# Side-chain choices in a minibinder against a HEPN domain protein

The target is a HEPN domain-containing protein from the archaeal family Sulfolobaceae, and the sequence used may be a single domain of it.

Target sequence: MNNSALASEFMTRAFRSLNNAKTSYEEGDLTDAISYLYSVVELLSAALLGLYGFYTPCEHKAQMLNVIVSKVNEKEIALIRKLQLLEQRLYPTLLVDESSLKEGSVVARNVETKNLVKEVEDLFELANKVFDEFHS

The site is largely helical, with adjoining loops, and mixes charged, polar and hydrophobic side chains. A 90-residue minibinder faces it mainly through its first and third helices and its N-terminal loop.

Starting binder: SRRKLSPEDKEWLKELTKFALKQVFRKVGGMSEKEIDKFVDSFVDEFVDKYGDNQPMAFQLFFLIRAFKQNADKVSAEEVIRLLKELLNQ

The predicted pose of the binder on its target:
């Protein structure tokens, strides 16, 4: 009951953050796009934790998914692993001032950001399928 | 099956982590830009090569960098270097 409703709210927020990332990318604001992509990863992780009754204020929610690894199926394991790799990859953007990130040439490149948007979009779709199957 | 970063993801991680850690040393003070570049570039390359696929270790570094940023007025560059080397040699 409460687990499913909370998880659905996190999924809704993740979808909105994904749309914001796409919009930011299309407008050329690559640093905002990356920030929204990080939020998607965290919100999907929070949603999956919520399905299994776990809630954490921690900033690295995808790593905290290890607490449910023994309870999930093979598709969910694949989702968890992808979330954890993306969380690690994207977390350092929180450690850099926005002005420095915009001046940092390699991190905010257009091609790499487009690939990240696609990767996170695919991950959202996988998460959505996991949630549909969980509630079927 | 194994949770490994691709070479491209490791380069991304290295570049972002280097930017973040250089900002720490600039805020703390006591080192020239050349000294900062030399230490940070070498340290982050080694750390990511050694521990990049070890997510708990990677996050320990991230949290240490965050702590240094938040407490830059209370630490010396020498103390930052010492703590970073201790983490690397675990």
């Amino acid at each position: 009951m409460n687990n499913s409703a909370l998880a659905s709210e996190f999924m809704t927020r993740a979808f909105r953050s994904l749309n914001n990332a796409k919009t930011s990318y299309e407008e050329g604001d690559l640093t905002d796009a990356i920030s929204y992509l990080y939020s998607v990863v965290e919100l999907l992780s929070a949603a999956l934790l919520g399905l299994y009754g776990f809630y954490t204020p921690c900033e690295h929610k995808a790593q905290m998914l290890n607490v449910i690894v023994s309870k999930v199926n093979e598709k969910e394991i694949a989702l968890i692993r992808k979330l954890q790799l993306l969380e690690q990859r994207l977390y350092p953007t929180l450690l850099v001032d926005e002005s420095s990130l915009k001046e940092g040439s390699v991190v905010a490149r257009n091609v790499e950001t487009k690939n990240l948007v696609k990767e996170v979009e695919d991950l959202f779709e996988l998460a959505n399928k996991v949630f549909d199957e969980f509630h079927s | 099956s194994r949770r490994k970063l691709s070479p491209e993801d490791k380069e991304w991680l290295k570049e972002l982590t280097k930017f973040a850690l250089k900002q720490v040393f600039r805020k703390v003070g006591g080192m020239s830009e050349k000294e900062i570049d030399k230490f940070v570039d070498s340290f982050v390359d080694e750390f990511v090569d050694k521990y990049g696929d070890n997510q708990p270790m990677a996050f320990q570094l991230f949290f240490l960098i965050r702590a240094f940023k938040q407490n830059a007025d209370k630490v010396s560059a020498e103390e930052v270097i010492r703590l970073l080397k201790e983490l690397l040699n675990q």

All structures and outcomes here are computed predictions, not measurements. Each mutant in this ranked series is made from, and compared with, the best design so far, called the incumbent. Changes are always to the binder.

## Mutant 1: R3F and L13N

R3, in the N-terminal loop, lies against target R81 and hydrogen-bonds to Q84, while L13 in helix 1 touches target P92. The mutant is predicted to bind better and becomes the incumbent. F3 covers target Q84, L85 and Q88, and N13 hydrogen-bonds to the backbone and side chain of Q88. Either the nonpolar cover or the polar pairing could account for the gain.

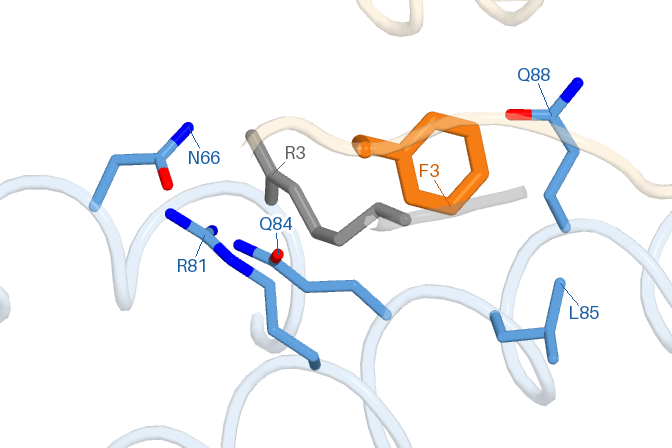
R3F near target Q84, L85 and Q88, with the old side chain gray, the new one orange and target residues blue. Throughout, dashed lines are the polar contacts of just the one model drawn; only those that persist from model to model count as bonds in the text.

## Mutant 2: F3Y and F63W

F3 rests on target Q84, L85 and Q88, and F63 in helix 3 meets target E59, H60 and Y91. Enlarging both is predicted to destabilize the complex severely. No reliable binding arrangement emerges, so crowding at either position is only a possibility.

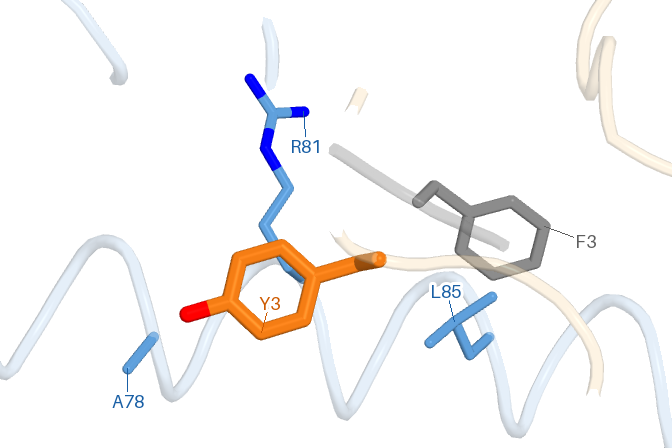
F3Y with target A78, R81 and L85, the old binder superimposed on the new pose.

## Mutant 3: Q55I

Q55 in helix 3 touches target Q63 and hydrogen-bonds to Q88 and the backbone of Q84. With isoleucine, the design is predicted to bind far more weakly, and its placement becomes uncertain. The likely cause is that a branched hydrocarbon cannot replace the amide's hydrogen bonds.

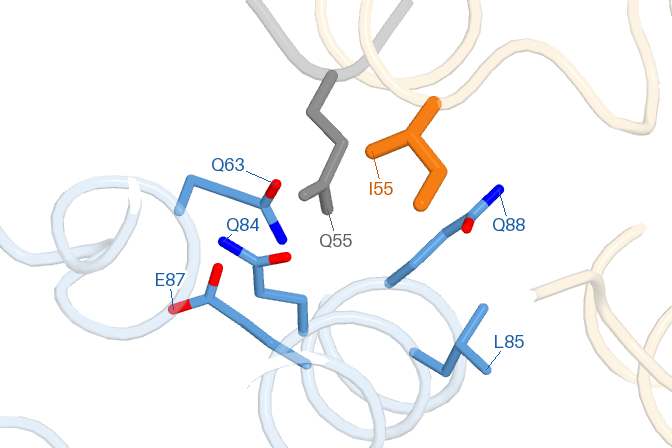
Q55I among target Q63, Q84 and Q88.

## Mutant 4: F62Y and I65E

In helix 3, F62 sits against target Q88, Y91, P92 and L95, and I65 grazes L95. The pair is predicted to be very harmful, leaving no dependable pose. Both changes bring polar groups to a largely hydrophobic patch, where shedding water may be costly.

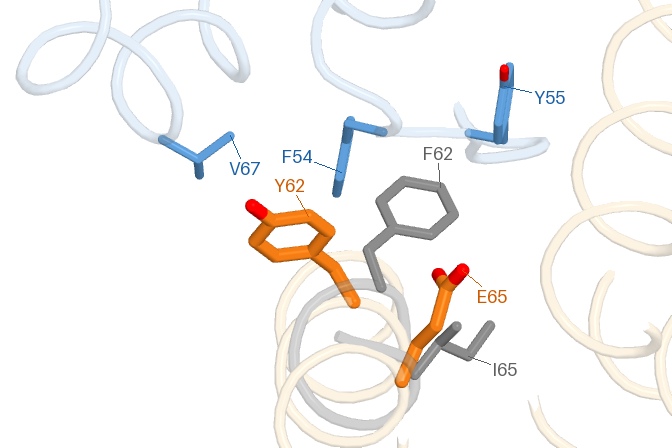
F62Y and I65E with target F54, Y55 and V67, the old binder overlaid on the new pose.

## Mutant 5: Q23E and F59R

Q23 in helix 1 hydrogen-bonds to target S100, while F59 in helix 3 nestles among target H60, E87, Q88 and Y91. This mutant is predicted to bind much worse and cannot be placed reliably. Losing the well-surrounded ring is a plausible cause, although the new charge at binder position 23 may contribute.

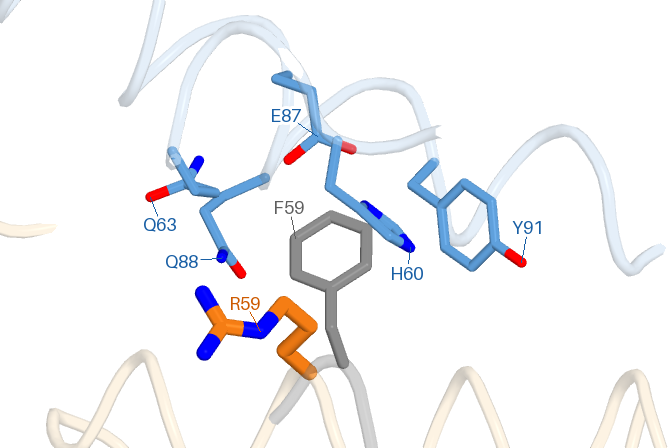
F59R among target H60, E87, Q88 and Y91.

## Mutant 6: R2E

R2, in the N-terminal loop, has no lasting contact with the target. Reversing its charge is predicted to stabilize the complex, and E2 is carried forward. It only brushes target R81, so the benefit may be electrostatic, with attraction replacing repulsion at a distance.

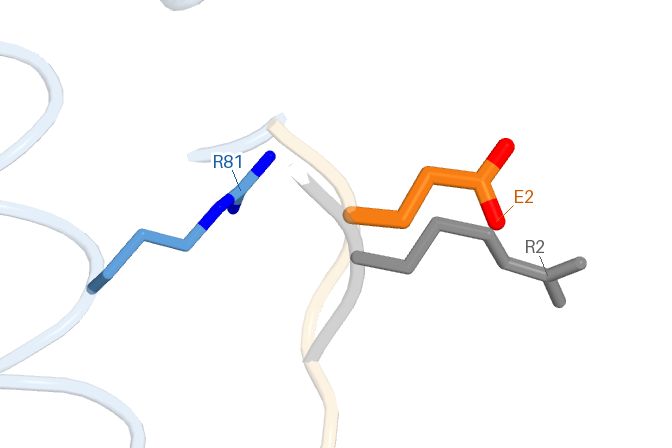
R2E beside target R81.

## Mutant 7: F3L and L16I

F3 covers target Q84, L85 and Q88, and L16 in helix 1 contacts target P92, T93 and V107. The changes are predicted to be harmless but bring no gain, so the incumbent stays. L3 lies on target R81, Q84 and L85, and I16 keeps the same partners, suggesting some latitude in hydrophobic shape.

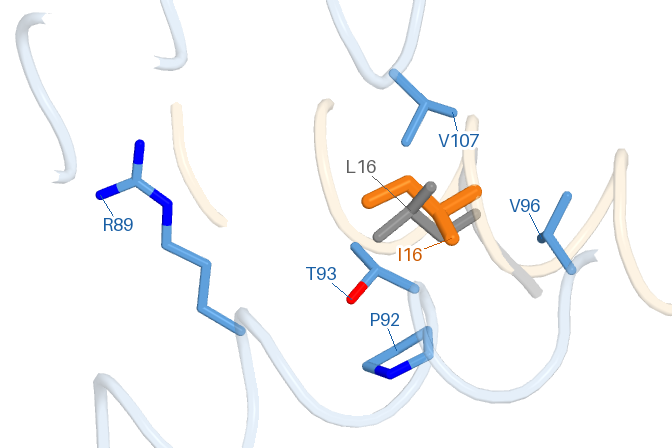
L16I near target P92, T93 and V107.

## Mutant 8: E2Y

E2 makes only glancing contact with target R81. Tyrosine here is predicted to destabilize the complex greatly, and no trustworthy pose remains. So slight a contact does not explain the size of the loss, nor does charge alone, since the earlier arginine allowed a defined interface.

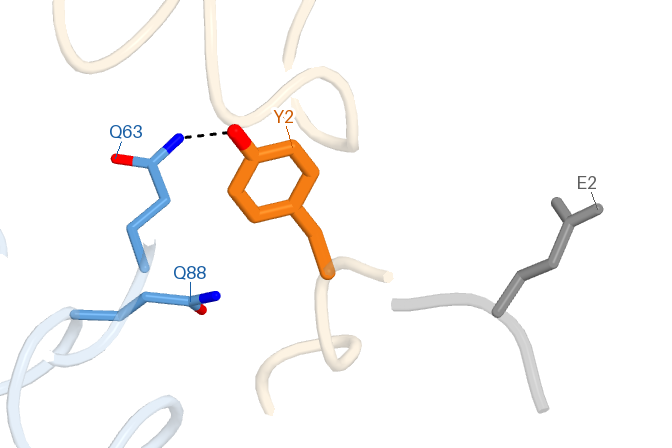
E2Y with target Q63 and Q88, the old binder superimposed on the new pose.

## Mutant 9: R66K

R66 in helix 3 forms a salt bridge with target E59 and a hydrogen bond with Y91. The lysine version is predicted to bind about equally well and is not adopted. K66 keeps the bridge and trades the hydrogen bond for contact with target L95, so positive charge may be what matters most.

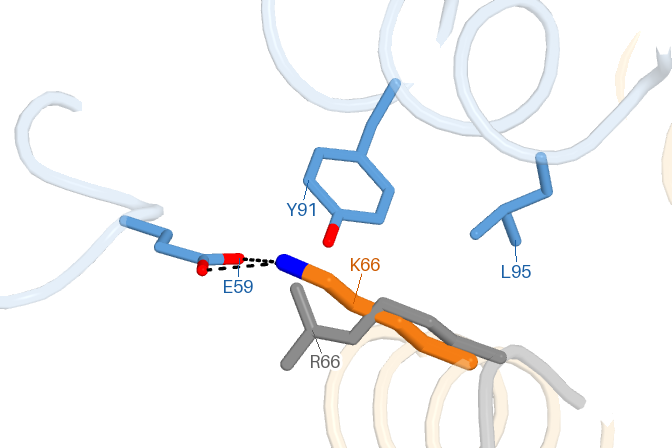
R66K with target E59, Y91 and L95.

## Mutant 10: S1T and E2H

The binder's S1 hydrogen-bonds through its backbone to target R81, which E2 also skims. The mutant is predicted to bind more weakly. T1 merely grazes target N66, H2 has no steady partner, and F3 loses target Q88. The N-terminal loop seems to have slipped, through either change or both.

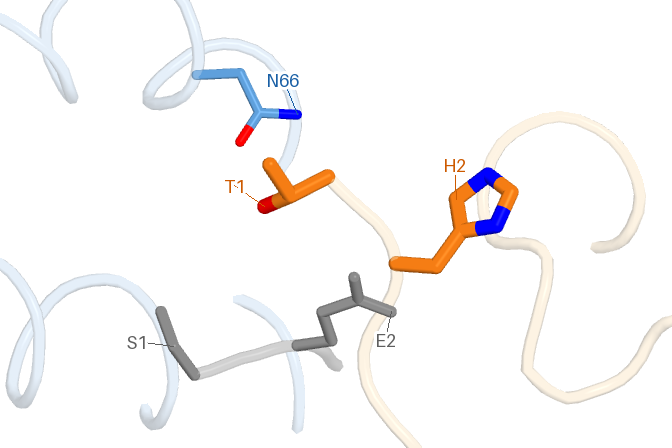
S1T and E2H near target N66, the old binder overlaid on the new pose.

## Mutant 11: K27Y and G52T

K27 in helix 1 lightly touches target D97, and the loop residue G52 makes a backbone hydrogen bond to target Q88. Together the changes are predicted to be very harmful, with the binder's position unresolved. Threonine may not fit a backbone shape open to glycine, but K27Y could also be responsible.

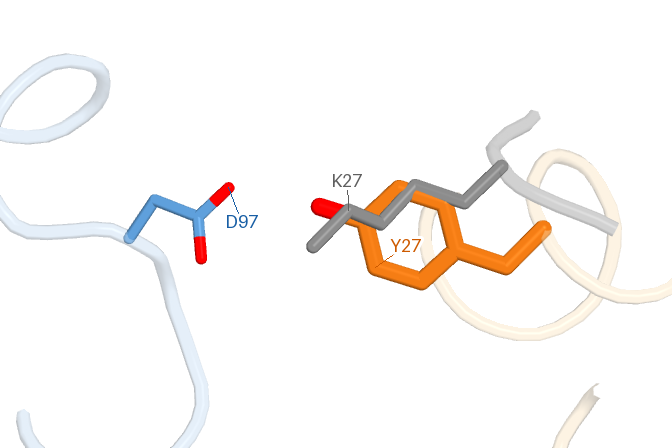
K27Y beside target D97.

## Mutant 12: D9Y

D9 in helix 1 touches target L85 and forms a salt bridge with R89. The mutant is predicted to bind far worse and has no well-defined pose. Tyrosine removes the charge pairing and adds bulk, either of which could unsettle this end of the helix.

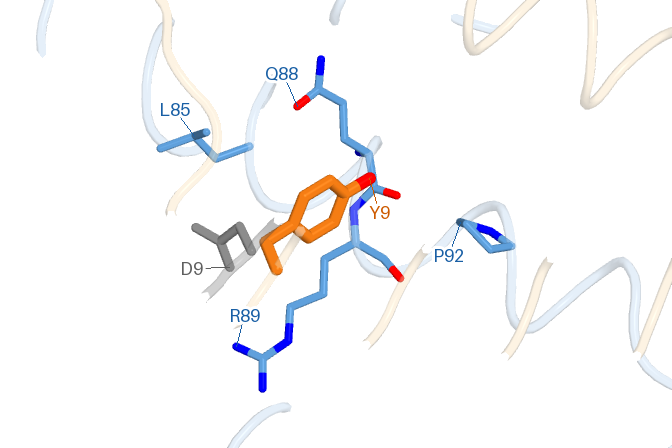
D9Y near target L85, Q88 and R89.

## Mutant 13: E2Y and K69S

E2 brushes target R81, while K69 in helix 3 hydrogen-bonds to the backbone of target L95 and forms a salt bridge with D97. The combination is predicted to destabilize the complex severely, leaving its geometry uncertain. Because E2Y does this alone, the result says little about K69S.

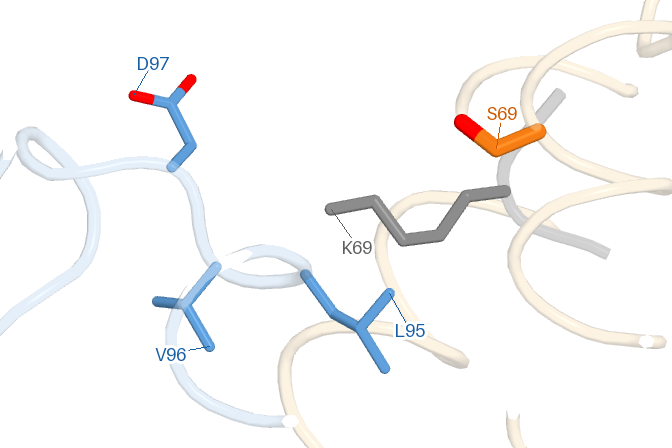
K69S near target L95, V96 and D97.

## Mutant 14: F19I

F19 in helix 1 spreads over target V96, S100, S105 and V107. With isoleucine, the design is predicted to bind more tightly and becomes the incumbent. I19 touches only target V96, so the contacts do not explain the gain; perhaps a smaller side chain lets the helix settle more easily.

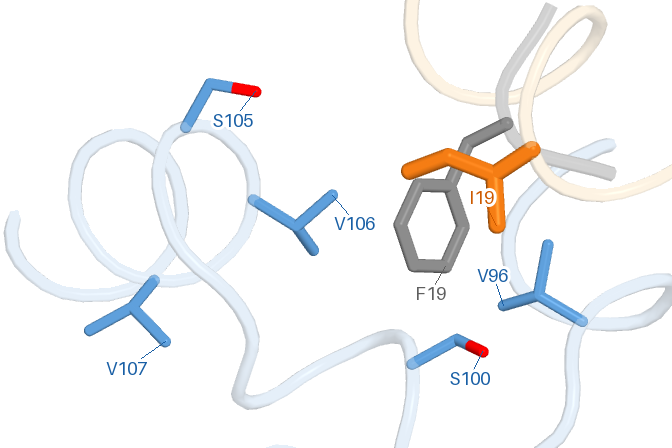
F19I with target V96, S100, S105 and V107.

## Mutant 15: N13D and Q55N

The binder's N13 and Q55 both hydrogen-bond to target Q88, and Q55 also bonds to the backbone of target Q84. Predicted binding is essentially unchanged, and the incumbent stands. Both replacements still bond to Q88, and N55 adds a backbone hydrogen bond to target Q63. Set beside Q55I, this suggests that polarity matters more than length at position 55.

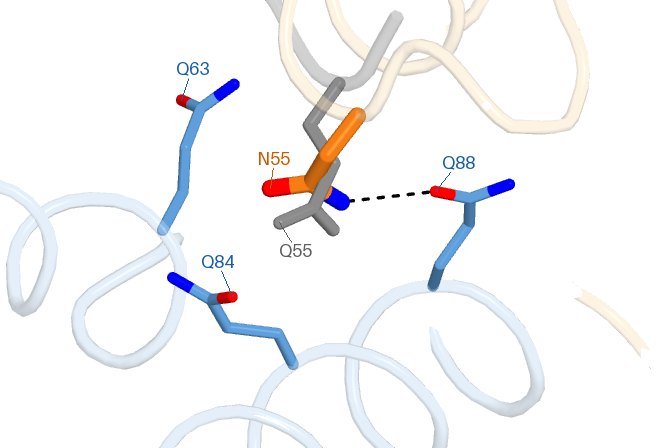
Q55N among target Q63, Q84 and Q88.

## Mutant 16: L5M and R66L

L5, in the N-terminal loop, skims target L85 and Q88, while R66 pairs with target E59 and Y91. These changes are predicted to be harmful. M5 sits more fully against its partners, but L66 touches only target L95. Given the tolerance for R66K, the missing salt bridge is the likelier cause.

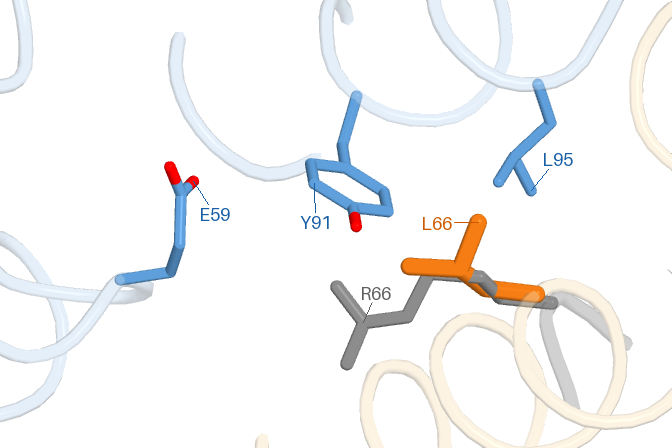
R66L with target E59, Y91 and L95.

## Mutant 17: E2W and Q23R

E2 lies at the edge of target R81, and Q23 hydrogen-bonds to target S100 and the backbone of D97. The mutant is predicted to bind much more weakly. W2 rests on target R81 and Q84, but binder S1 loses its bond to R81, and R23 only grazes target S99, S100 and E103. The added packing apparently cannot repay the lost hydrogen bonds.

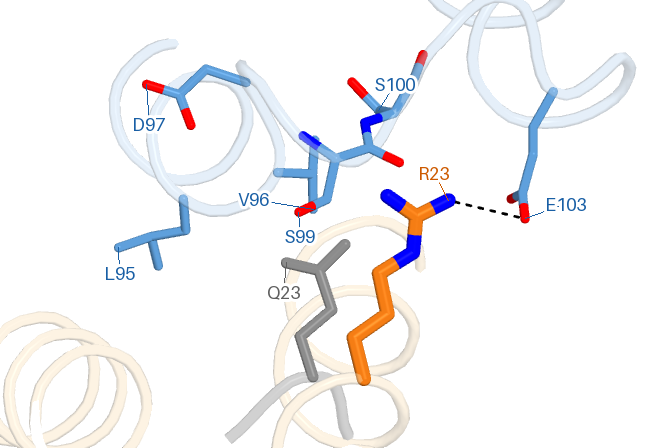
Q23R near target D97, S99, S100 and E103.

## Mutant 18: T17F

T17 in helix 1 just reaches target P92. Phenylalanine is predicted to destabilize the complex greatly. The ring contacts target Y91, P92 and L95, yet binder Q55 loses its hydrogen bonds and F59 leaves target Q88. The extra bulk probably acts as a wedge that displaces helix 3.

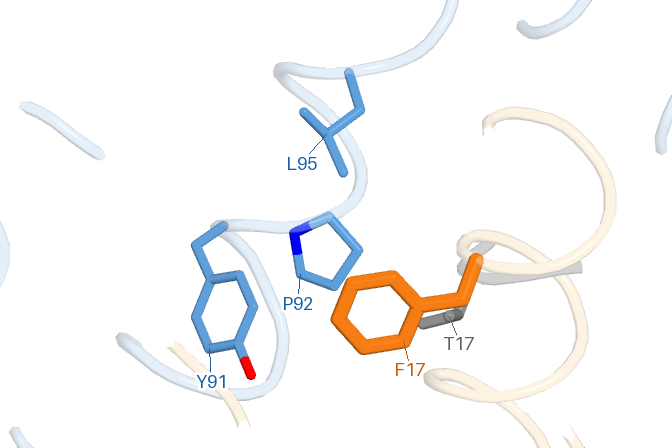
T17F against target Y91, P92 and L95.

## Mutant 19: L16V and F63D

L16 lies on target P92 and T93, and F63 on target H60 and Y91. The pair is predicted to be helpful, and both changes are kept. V16 retains its partners, D63 hydrogen-bonds to H60 and Y91, and binder W12 gains a hydrogen bond to target T93. A carboxylate may suit the polar groups of histidine and tyrosine, although neither change is tested alone.

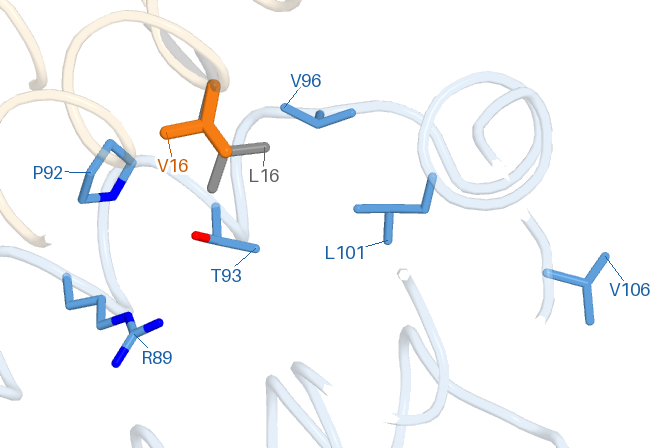
L16V near target P92, T93 and V96.

## What the target wants

Mutant 19 is the best design overall. It carries R2E, R3F, L13N, L16V, F19I and F63D, has a confidently modelled interface, and is predicted to bind far better than the start.

Final binder: SEFKLSPEDKEWNKEVTKIALKQVFRKVGGMSEKEIDKFVDSFVDEFVDKYGDNQPMAFQLFDLIRAFKQNADKVSAEEVIRLLKELLNQ

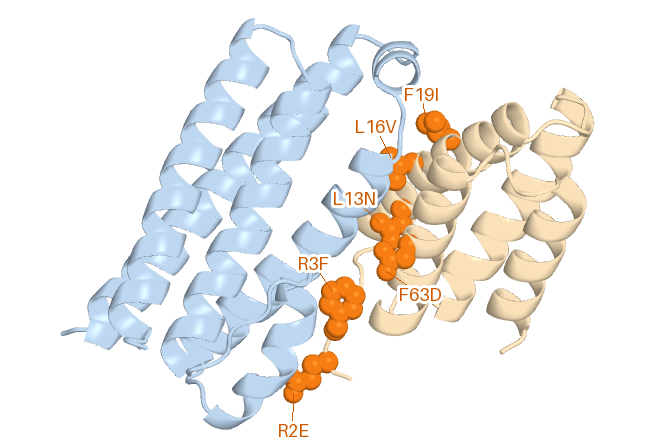
The final complex, with the target pale blue, the binder pale orange and side chains that differ from the start as orange spheres.

The predictions favor a hydrophobic core of well-matched size. Binder F59 and F62 supply rings around target Q88 and Y91, while the smaller V16, I19, A20 and I65 cover target P92, T93, L95 and V96. Phenylalanine or leucine at binder position 3 covers target L85, and W12 lies along target R89.

Around this core, they favor specific polar partners: hydrogen-bonding side chains at binder positions 13 and 55 for target Q88, glutamine at 23 for target D97 and S100, and aspartate at 63 for target H60 and Y91. The favored charges complement the target, with acids at binder positions 2 and 9 near target R81 and R89, and bases at 66 and 69 facing target E59 and D97.

Single changes argue against aromatic side chains at binder positions 2, 9 and 17 and a hydrophobic one at 55. Paired changes suggest, less firmly, keeping G52 and avoiding added polarity at 59, 62 and 65. Extra contact is not predicted to help when it costs existing hydrogen bonds or salt bridges that appear to hold the binder in place.